# Editing a minibinder against the chi subunit of DNA polymerase III

How do you grip a surface that is both greasy and charged? This site on the chi subunit of gammaproteobacterial DNA polymerase III sets exposed aromatic rings among acidic side chains and open loop backbone. A binder has to cover the rings without stranding polar groups that would otherwise bond with water.

Target sequence: MTRIDFYILKASSAGEREMFACRLTEKAFEQGHSIYIHVADETAVARLDELLWTFRADSFLPHERLDVPDADIDTPIHIGFGEEPGPHDDVLINLADDVPLFFSRFRRVAEVIGGDEAHRNAGRERYRFYRDRGYPLEAHNL

Starting minibinder, 88 residues: GKLTEKEKEKIINLLAEKAAYQLMKIGMSPENVDKISKEERRKKLREYLELNAPNAKQPFRQVVIEVLKNEKLFEKLLKKVAEIARAQ

Folding the sequences together gives this model.
Amino acid sequence: MTRIDFYILKASSAGEREMFACRLTEKAFEQGHSIYIHVADETAVARLDELLWTFRADSFLPHERLDVPDADIDTPIHIGFGEEPGPHDDVLINLADDVPLFFSRFRRVAEVIGGDEAHRNAGRERYRFYRDRGYPLEAHNL
Amino acid sequence: GKLTEKEKEKIINLLAEKAAYQLMKIGMSPENVDKISKEERRKKLREYLELNAPNAKQPFRQVVIEVLKNEKLFEKLLKKVAEIARAQ
Repeated sequence: MTRIDFYILKASSAGEREMFACRLTEKAFEQGHSIYIHVADETAVARLDELLWTFRADSFLPHERLDVPDADIDTPIHIGFGEEPGPHDDVLINLADDVPLFFSRFRRVAEVIGGDEAHRNAGRERYRFYRDRGYPLEAHNL
Repeated sequence: GKLTEKEKEKIINLLAEKAAYQLMKIGMSPENVDKISKEERRKKLREYLELNAPNAKQPFRQVVIEVLKNEKLFEKLLKKVAEIARAQ
């Protein structure tokens, strides 16, 4: 059954969510997991693609954008948007605004919640969504 | 090691992407990459690889070490880094 982890940030900038997602991706990758990072749109894909290369000078996180032709589906880290999550089924990191319909195919979902009031309100709605459906939940206040 | 030539090529391409983006942060942008001498680009790339080799995971680490010891591979990587920087 899919396990849900909420990561609630103090910082209110969109960049802090993306930076946290990079650090979480690195940790999960080092533990041998495959990762799908779900974002809102192509602009966010491009930004995160670059950030995964630049967030730490000494990290080597092999990753692929799924929104390009000939994406390497065997690469352990994928970035995408929309309704096509690719082949991974282990860790989903959600940076989009809503619960993705395919979330339950993953073993774990990480919800990354910004520190501003709008993100916290949307995060409470997503928390209720998972809770009302009986998914195991944990909240981590950062 | 046990890397095939295809696997080594894939790792070199990933390393080139990583290095290109890191070096663009310090001024090797599309507008500037051709204004910087090849000798300076070589120096920057070597410094980046030497600083970060100890923290790379296998199989990346063995390729970084090999690139640092093999002039043909280093020039290949340098060329790929410049191509990526120009394309941005």

All structures and binding effects here are computed, so read them as predictions rather than measurements. Each variant is built on the running best and compared with it, and edits always refer to the binder.

## K18H

Problem: K18, in helix 1, lies against target W53 and F60 and hydrogen-bonds to the backbone of W53, R56 and S59. What does histidine do here?

Solution: It comes out far behind in the prediction, and the start remains the running best. No reliable bound arrangement emerges, so contacts cannot explain the loss.

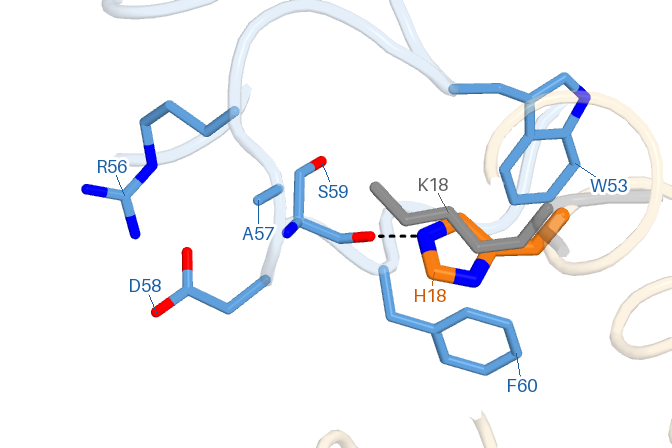
K18H beside target W53 and R56 through F60, with the old side chain gray, the new one orange and target residues blue. Here and below, any dashes link polar atoms that lie close in one sampled model; the text goes by what most predictions agree on, which may be fewer bonds.

## E17R

Problem: E17, in helix 1, rests on target W53. What follows from reversing its charge?

Solution: The modelled interaction gets much stronger, and E17R is carried forward. Arginine keeps the W53 contact and adds a salt bridge to target D49. A positive side chain probably suits this acidic neighborhood better than another carboxylate.

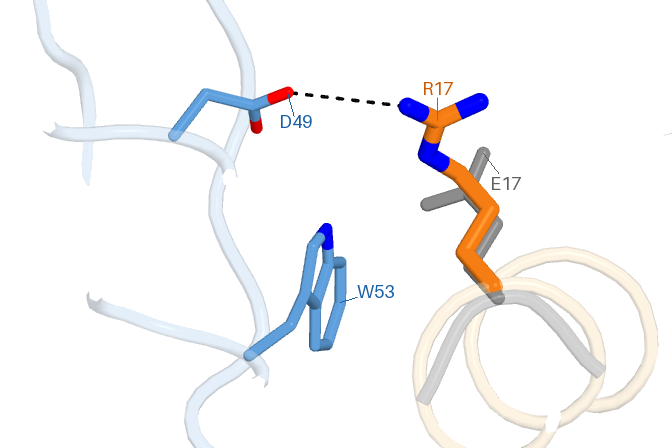
E17R with target D49 and W53.

## N52L+F60Y

Problem: N52, in helix 2, touches target A57 and D58. Binder F60, in helix 3, meets the target's own F60 and P62. How do leucine and tyrosine fare?

Solution: The pair outperforms in silico by a wide margin and joins the running best. L52 covers target D58 and F60, while Y60 extends its reach to target F29. Fuller burial of the aromatic patch is a likely reason, though the credit cannot be divided.

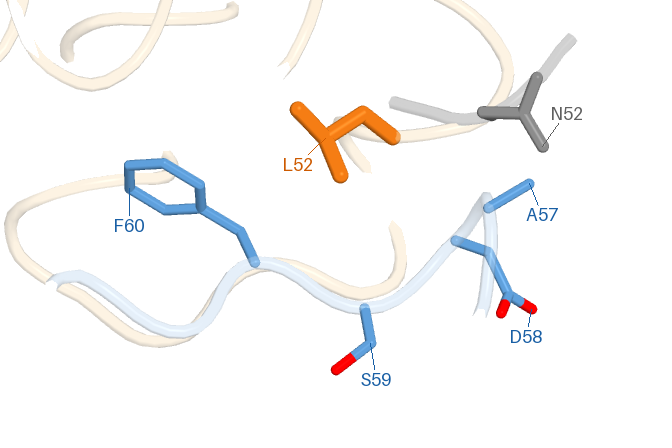
N52L with target A57, D58, S59 and F60.

## N55K+K57V

Problem: In a binder loop, N55 touches target D58 and K57 touches target F29. Does moving the positive charge matter?

Solution: The prediction stays about level, and neither edit is kept. K55 forms a salt bridge with target D58, and V57 touches target F29 and E30. The ion pair may only repay the cost of shedding water.

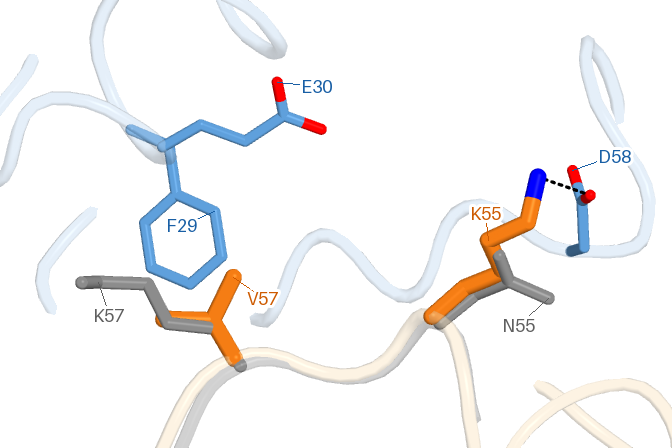
K57V and N55K with target F29, E30 and D58.

## K18G+Q22N+A85I

Problem: K18 still lies across target W53 and F60, bonding to nearby backbone. Q22, a turn along, touches target A57 and bonds to the backbone of W53 and T54. A85, in helix 4, has no lasting contact. What happens when all three change?

Solution: This variant comes out ahead in the prediction and becomes the running best. G18 only grazes target W53, N22 bonds to that residue's backbone and leans on target T54, and I85 stays clear. The contacts, mostly losses, do not explain the gain, but lysine at 18 is evidently dispensable in this combination.

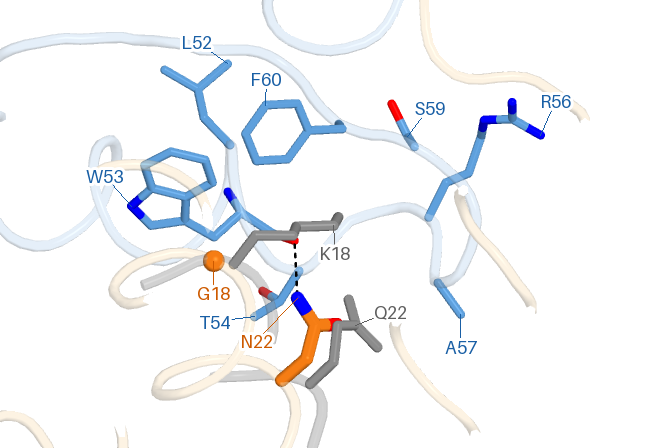
K18G and Q22N with target residues including W53, T54, A57 and F60.

## G18W+N22K+K25H

Problem: G18 skims target W53, N22 engages target W53 and T54, and K25 rests on T54 and bonds to its backbone. How does this face of helix 1 take bulkier residues?

Solution: The combination is expected to hurt and is dropped. W18 covers target W53 and F60, and K22 bonds widely to target backbone, but H25 loses the T54 hydrogen bond and L52 leaves target D58. Crowding may outweigh the added contacts.

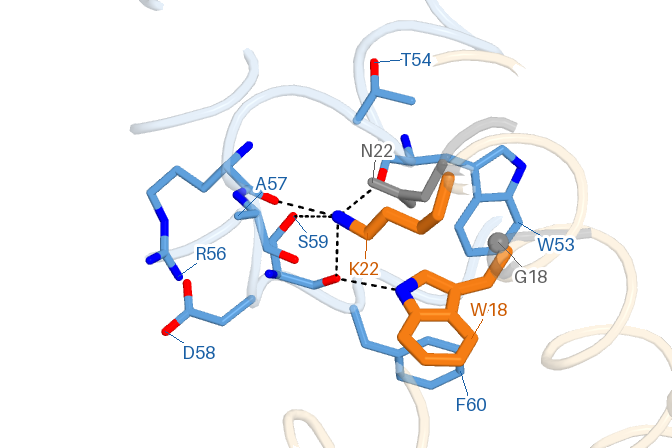
N22K and G18W with target W53, T54 and R56 through F60.

## K25Q

Problem: K25 touches target T54 and hydrogen-bonds to its backbone. What changes with glutamine?

Solution: Predicted binding hardly moves, so K25 stays. Q25 keeps the touch but loses the hydrogen bond, suggesting that this bond contributes little.

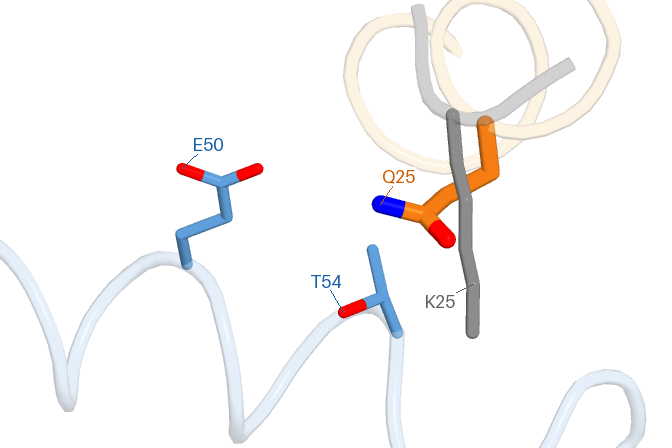
K25Q with target E50 and T54.

## K2E+K44R+R61K

Problem: K2 near the binder's N terminus, K44 in helix 2 and R61 in helix 3 make no persistent target contact. Does editing them register?

Solution: The variant roughly ties in silico and is set aside. The new residues also stay off the target, which probably explains the tie.

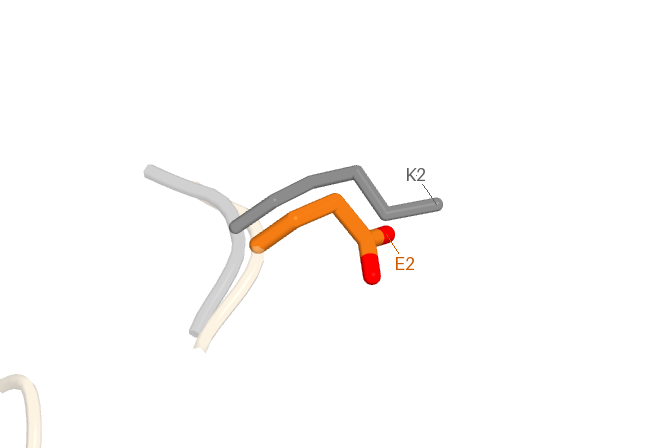
K2E, with no target residue near enough to draw.

## K10S+Y48A+L51K

Problem: K10, in helix 1, forms a salt bridge with target D72. In helix 2, Y48 brushes target A57 and F60, and L51 rests on target D58. What does replacing them do?

Solution: The modelled interaction gets much weaker, and the running best stands. S10 hydrogen-bonds to target D72, K51 still touches target D58, and A48 loses contact. Removing the large tyrosine and leucine may undermine the binder's own packing, but no edit is isolated.

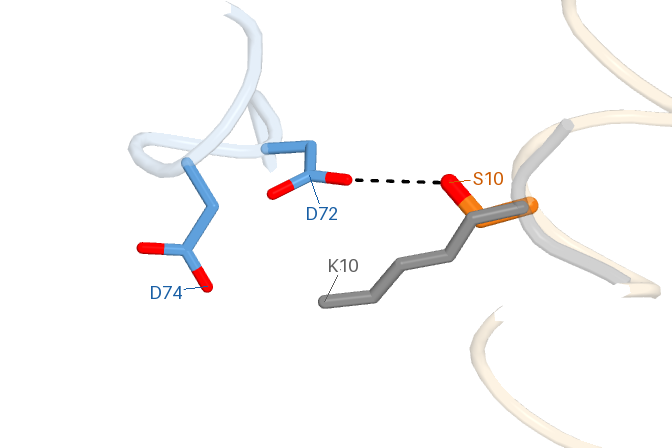
K10S with target D72 and D74.

## L15P

Problem: L15 sits within helix 1, against target F60. How does proline behave there?

Solution: It underperforms badly in silico and is discarded. P15 still touches target F60, but N22 slips off target T54 and Y60 off target F29. Proline lacks the backbone NH that a helix relies on, so distortion is the likely cause.

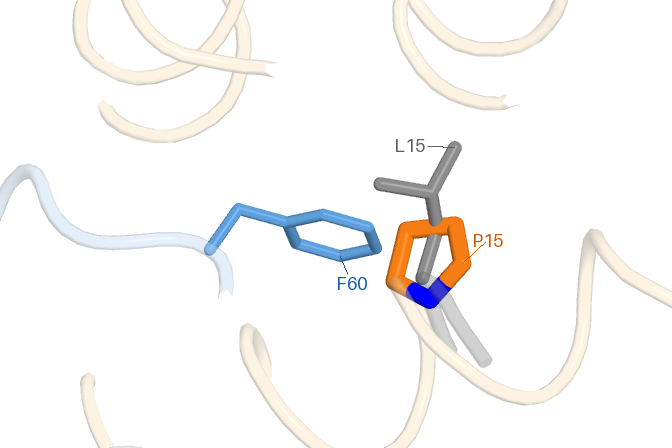
L15P with target F60.

## Y21M

Problem: Y21, in helix 1, lies over target E50 and W53. How does methionine compare?

Solution: The two are about even in the prediction, and Y21 remains. Methionine covers the same residues, so nonpolar bulk seems to matter more here than the ring or hydroxyl.

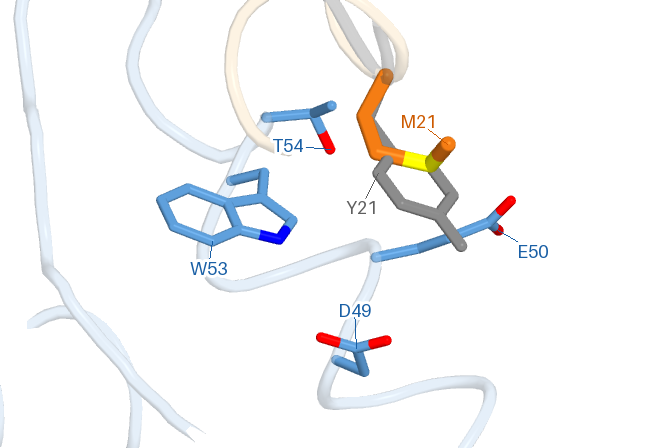
Y21M with target D49, E50, W53 and T54.

## K57L

Problem: Loop residue K57 leans on target F29. What if leucine takes its place?

Solution: The edit is expected to make little difference and is not kept. L57 touches target F29 and E30, perhaps supplying what lysine's hydrocarbon stem already offers.

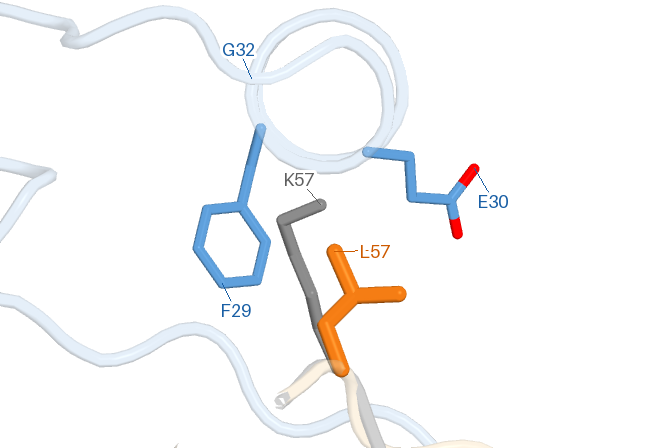
K57L with target F29, E30 and G32.

## R17K+L52K+K57R

Problem: In the running best, R17 rests on target W53, now bonding to the backbone of H63 and pairing with E64. L52 covers target D58 and F60, and K57 meets target F29. What is the effect of these basic replacements?

Solution: The variant falls far behind in the prediction and is dropped. K17 retains only the W53 contact, while K52 and R57 gain hydrogen bonds to target backbone. Losing arginine's polar network and placing a charge against target F60 are both plausible costs.

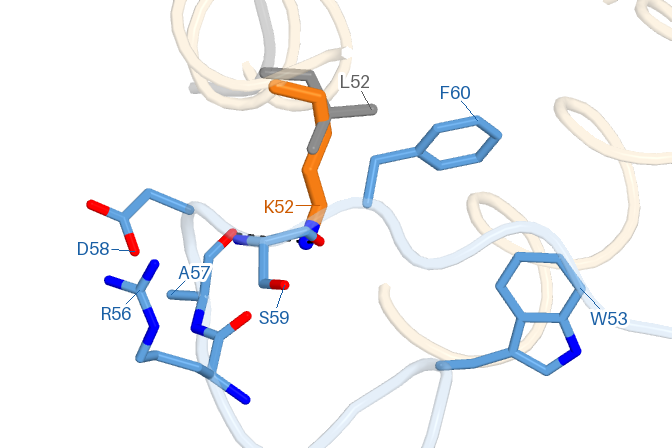
L52K with target W53 and R56 through F60.

## G18I

Problem: G18 makes only glancing contact with target W53. What does a branched side chain do?

Solution: Modelled binding is essentially unchanged, and glycine stays. I18 reaches target W53 and F60, while K25 loses its bond to target T54. Small shifts along the helix may offset the extra coverage.

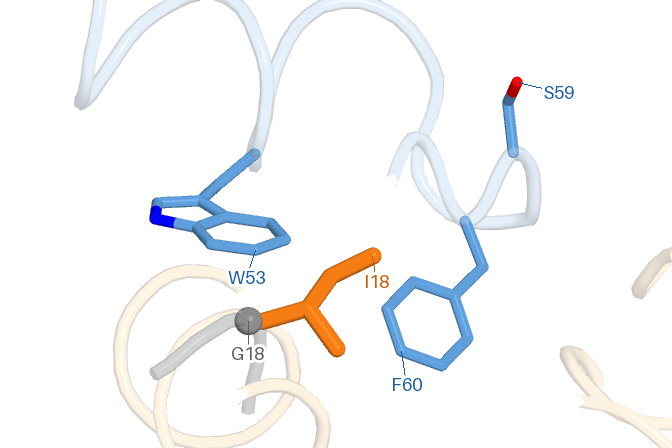
G18I with target W53, S59 and F60.

## Y60M

Problem: Binder Y60 spans target F29, F60 and P62. How does a flexible chain compare with its ring?

Solution: Methionine underperforms in silico, so Y60 is retained. It touches the same residues, leaving the difference unexplained by contacts alone. A rigid, flat ring may fit this patch more closely.

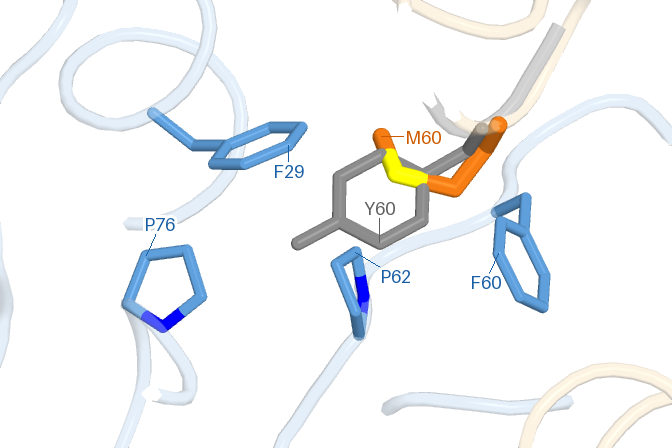
Y60M with target F29, F60, P62 and P76.

## K10H

Problem: K10 pairs its charge with target D72. What happens with histidine?

Solution: The prediction is a near tie, leaving K10 in place. H10 hydrogen-bonds to target E64, D72 and T75, which may compensate for the lost salt bridge.

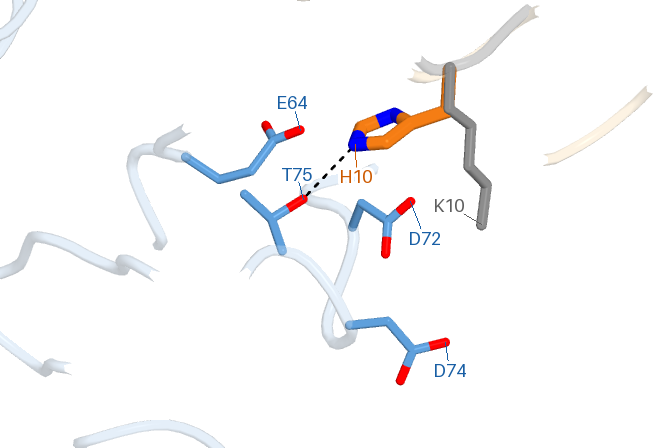
K10H with target E64, D72, D74 and T75.

## L15R+N22Y

Problem: L15 contacts target F60, while N22 bonds to the backbone of target W53 and touches T54. How do larger residues fare?

Solution: Together they are expected to hurt greatly, and both are rejected. R15 brings a charge against target F60, and Y22 trades asparagine's contacts for a touch on target A57. Either mismatch could be responsible.

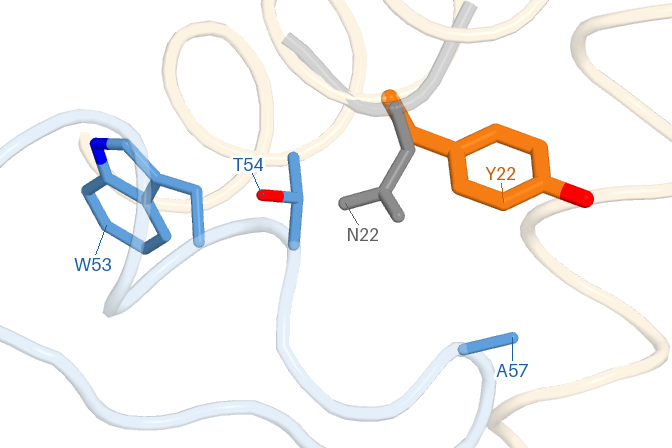
N22Y with target W53, T54 and A57.

## G18Y

Problem: G18 scarcely reaches target W53. Does an aromatic ring alter the picture?

Solution: The modelled interaction holds about steady, and the edit is not carried forward. Y18 lies against target W53 and F60 and bonds to the backbone of A57. As with isoleucine, filling this space appears optional.

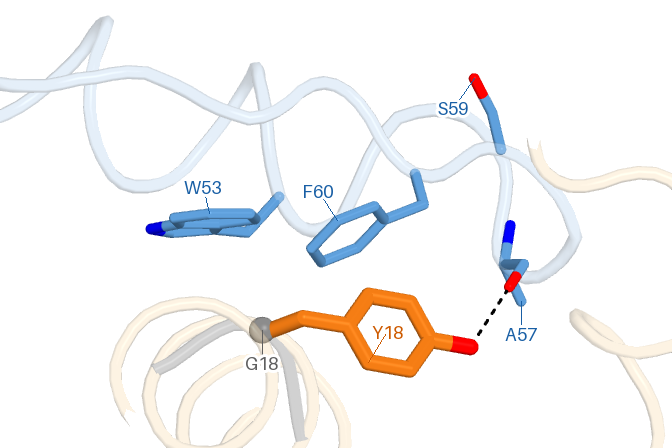
G18Y with target W53, A57, S59 and F60.

## N22T+N55R+Y60L

Problem: N22 engages target W53 and T54, N55 grazes target D58, and Y60 covers target F29, F60 and P62. What do these edits do together?

Solution: They come out far behind in the prediction and are dropped. T22 loses the backbone hydrogen bond, and L60 reaches only target F60. R55 pairs with target D58 but sits near the like-charged target R56. Each change could contribute.

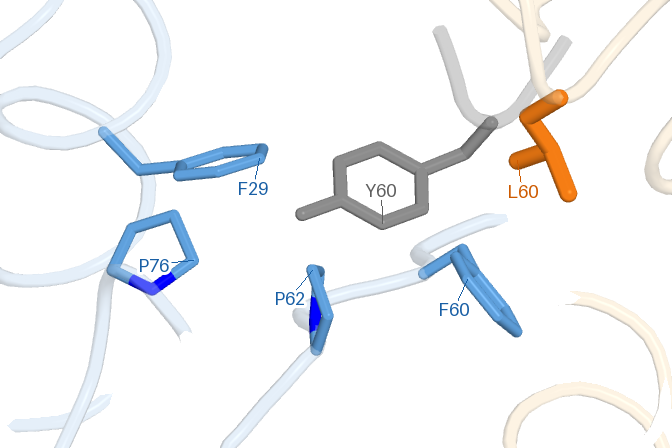
Y60L with target F29, F60, P62 and P76.

## E17R+K18G+Q22N+N52L+F60Y+A85I

The overall best carries these six edits. It far outperforms the start in silico, and its interface is predicted with confidence.

Final sequence: GKLTEKEKEKIINLLARGAAYNLMKIGMSPENVDKISKEERRKKLREYLELLAPNAKQPYRQVVIEVLKNEKLFEKLLKKVAEIIRAQ

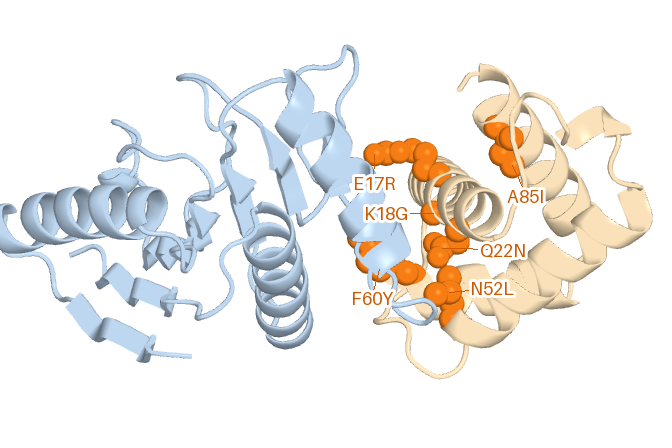
The whole final complex, with the target pale blue, the binder pale orange and side chains that differ from the start as orange spheres.

## What this target wants

The predictions favor nonpolar cover for the target's aromatic patch. Binder positions 15 and 52 place leucines on target F60, while a tyrosine at binder position 60 spans target F29, F60 and P62. Target W53 is covered by binder L14, R17 and a bulky residue at 21, either tyrosine or methionine.

Around that core, the models favor arginine at binder position 17, within reach of the target's acidic side chains, and lysine or histidine at 10, facing target D72. Asparagine at 22 bonds to target backbone in the best design, though it is never tested alone. Binder positions 25, 55 and 57 allow some variation, and 18 accepts glycine, isoleucine or tyrosine in the final background.

The predictions argue against proline at 15, glutamate at 17, methionine at 60 and, at least in the starting background, histidine at 18. Less directly, they warn against charged residues at 15 or 52, leucine at 60, and stripping the large side chains from 48 and 51. Extra contacts alone do not reliably improve predicted binding, so favor an intact helix, well-covered rings and positive charge placed beside the target's acids.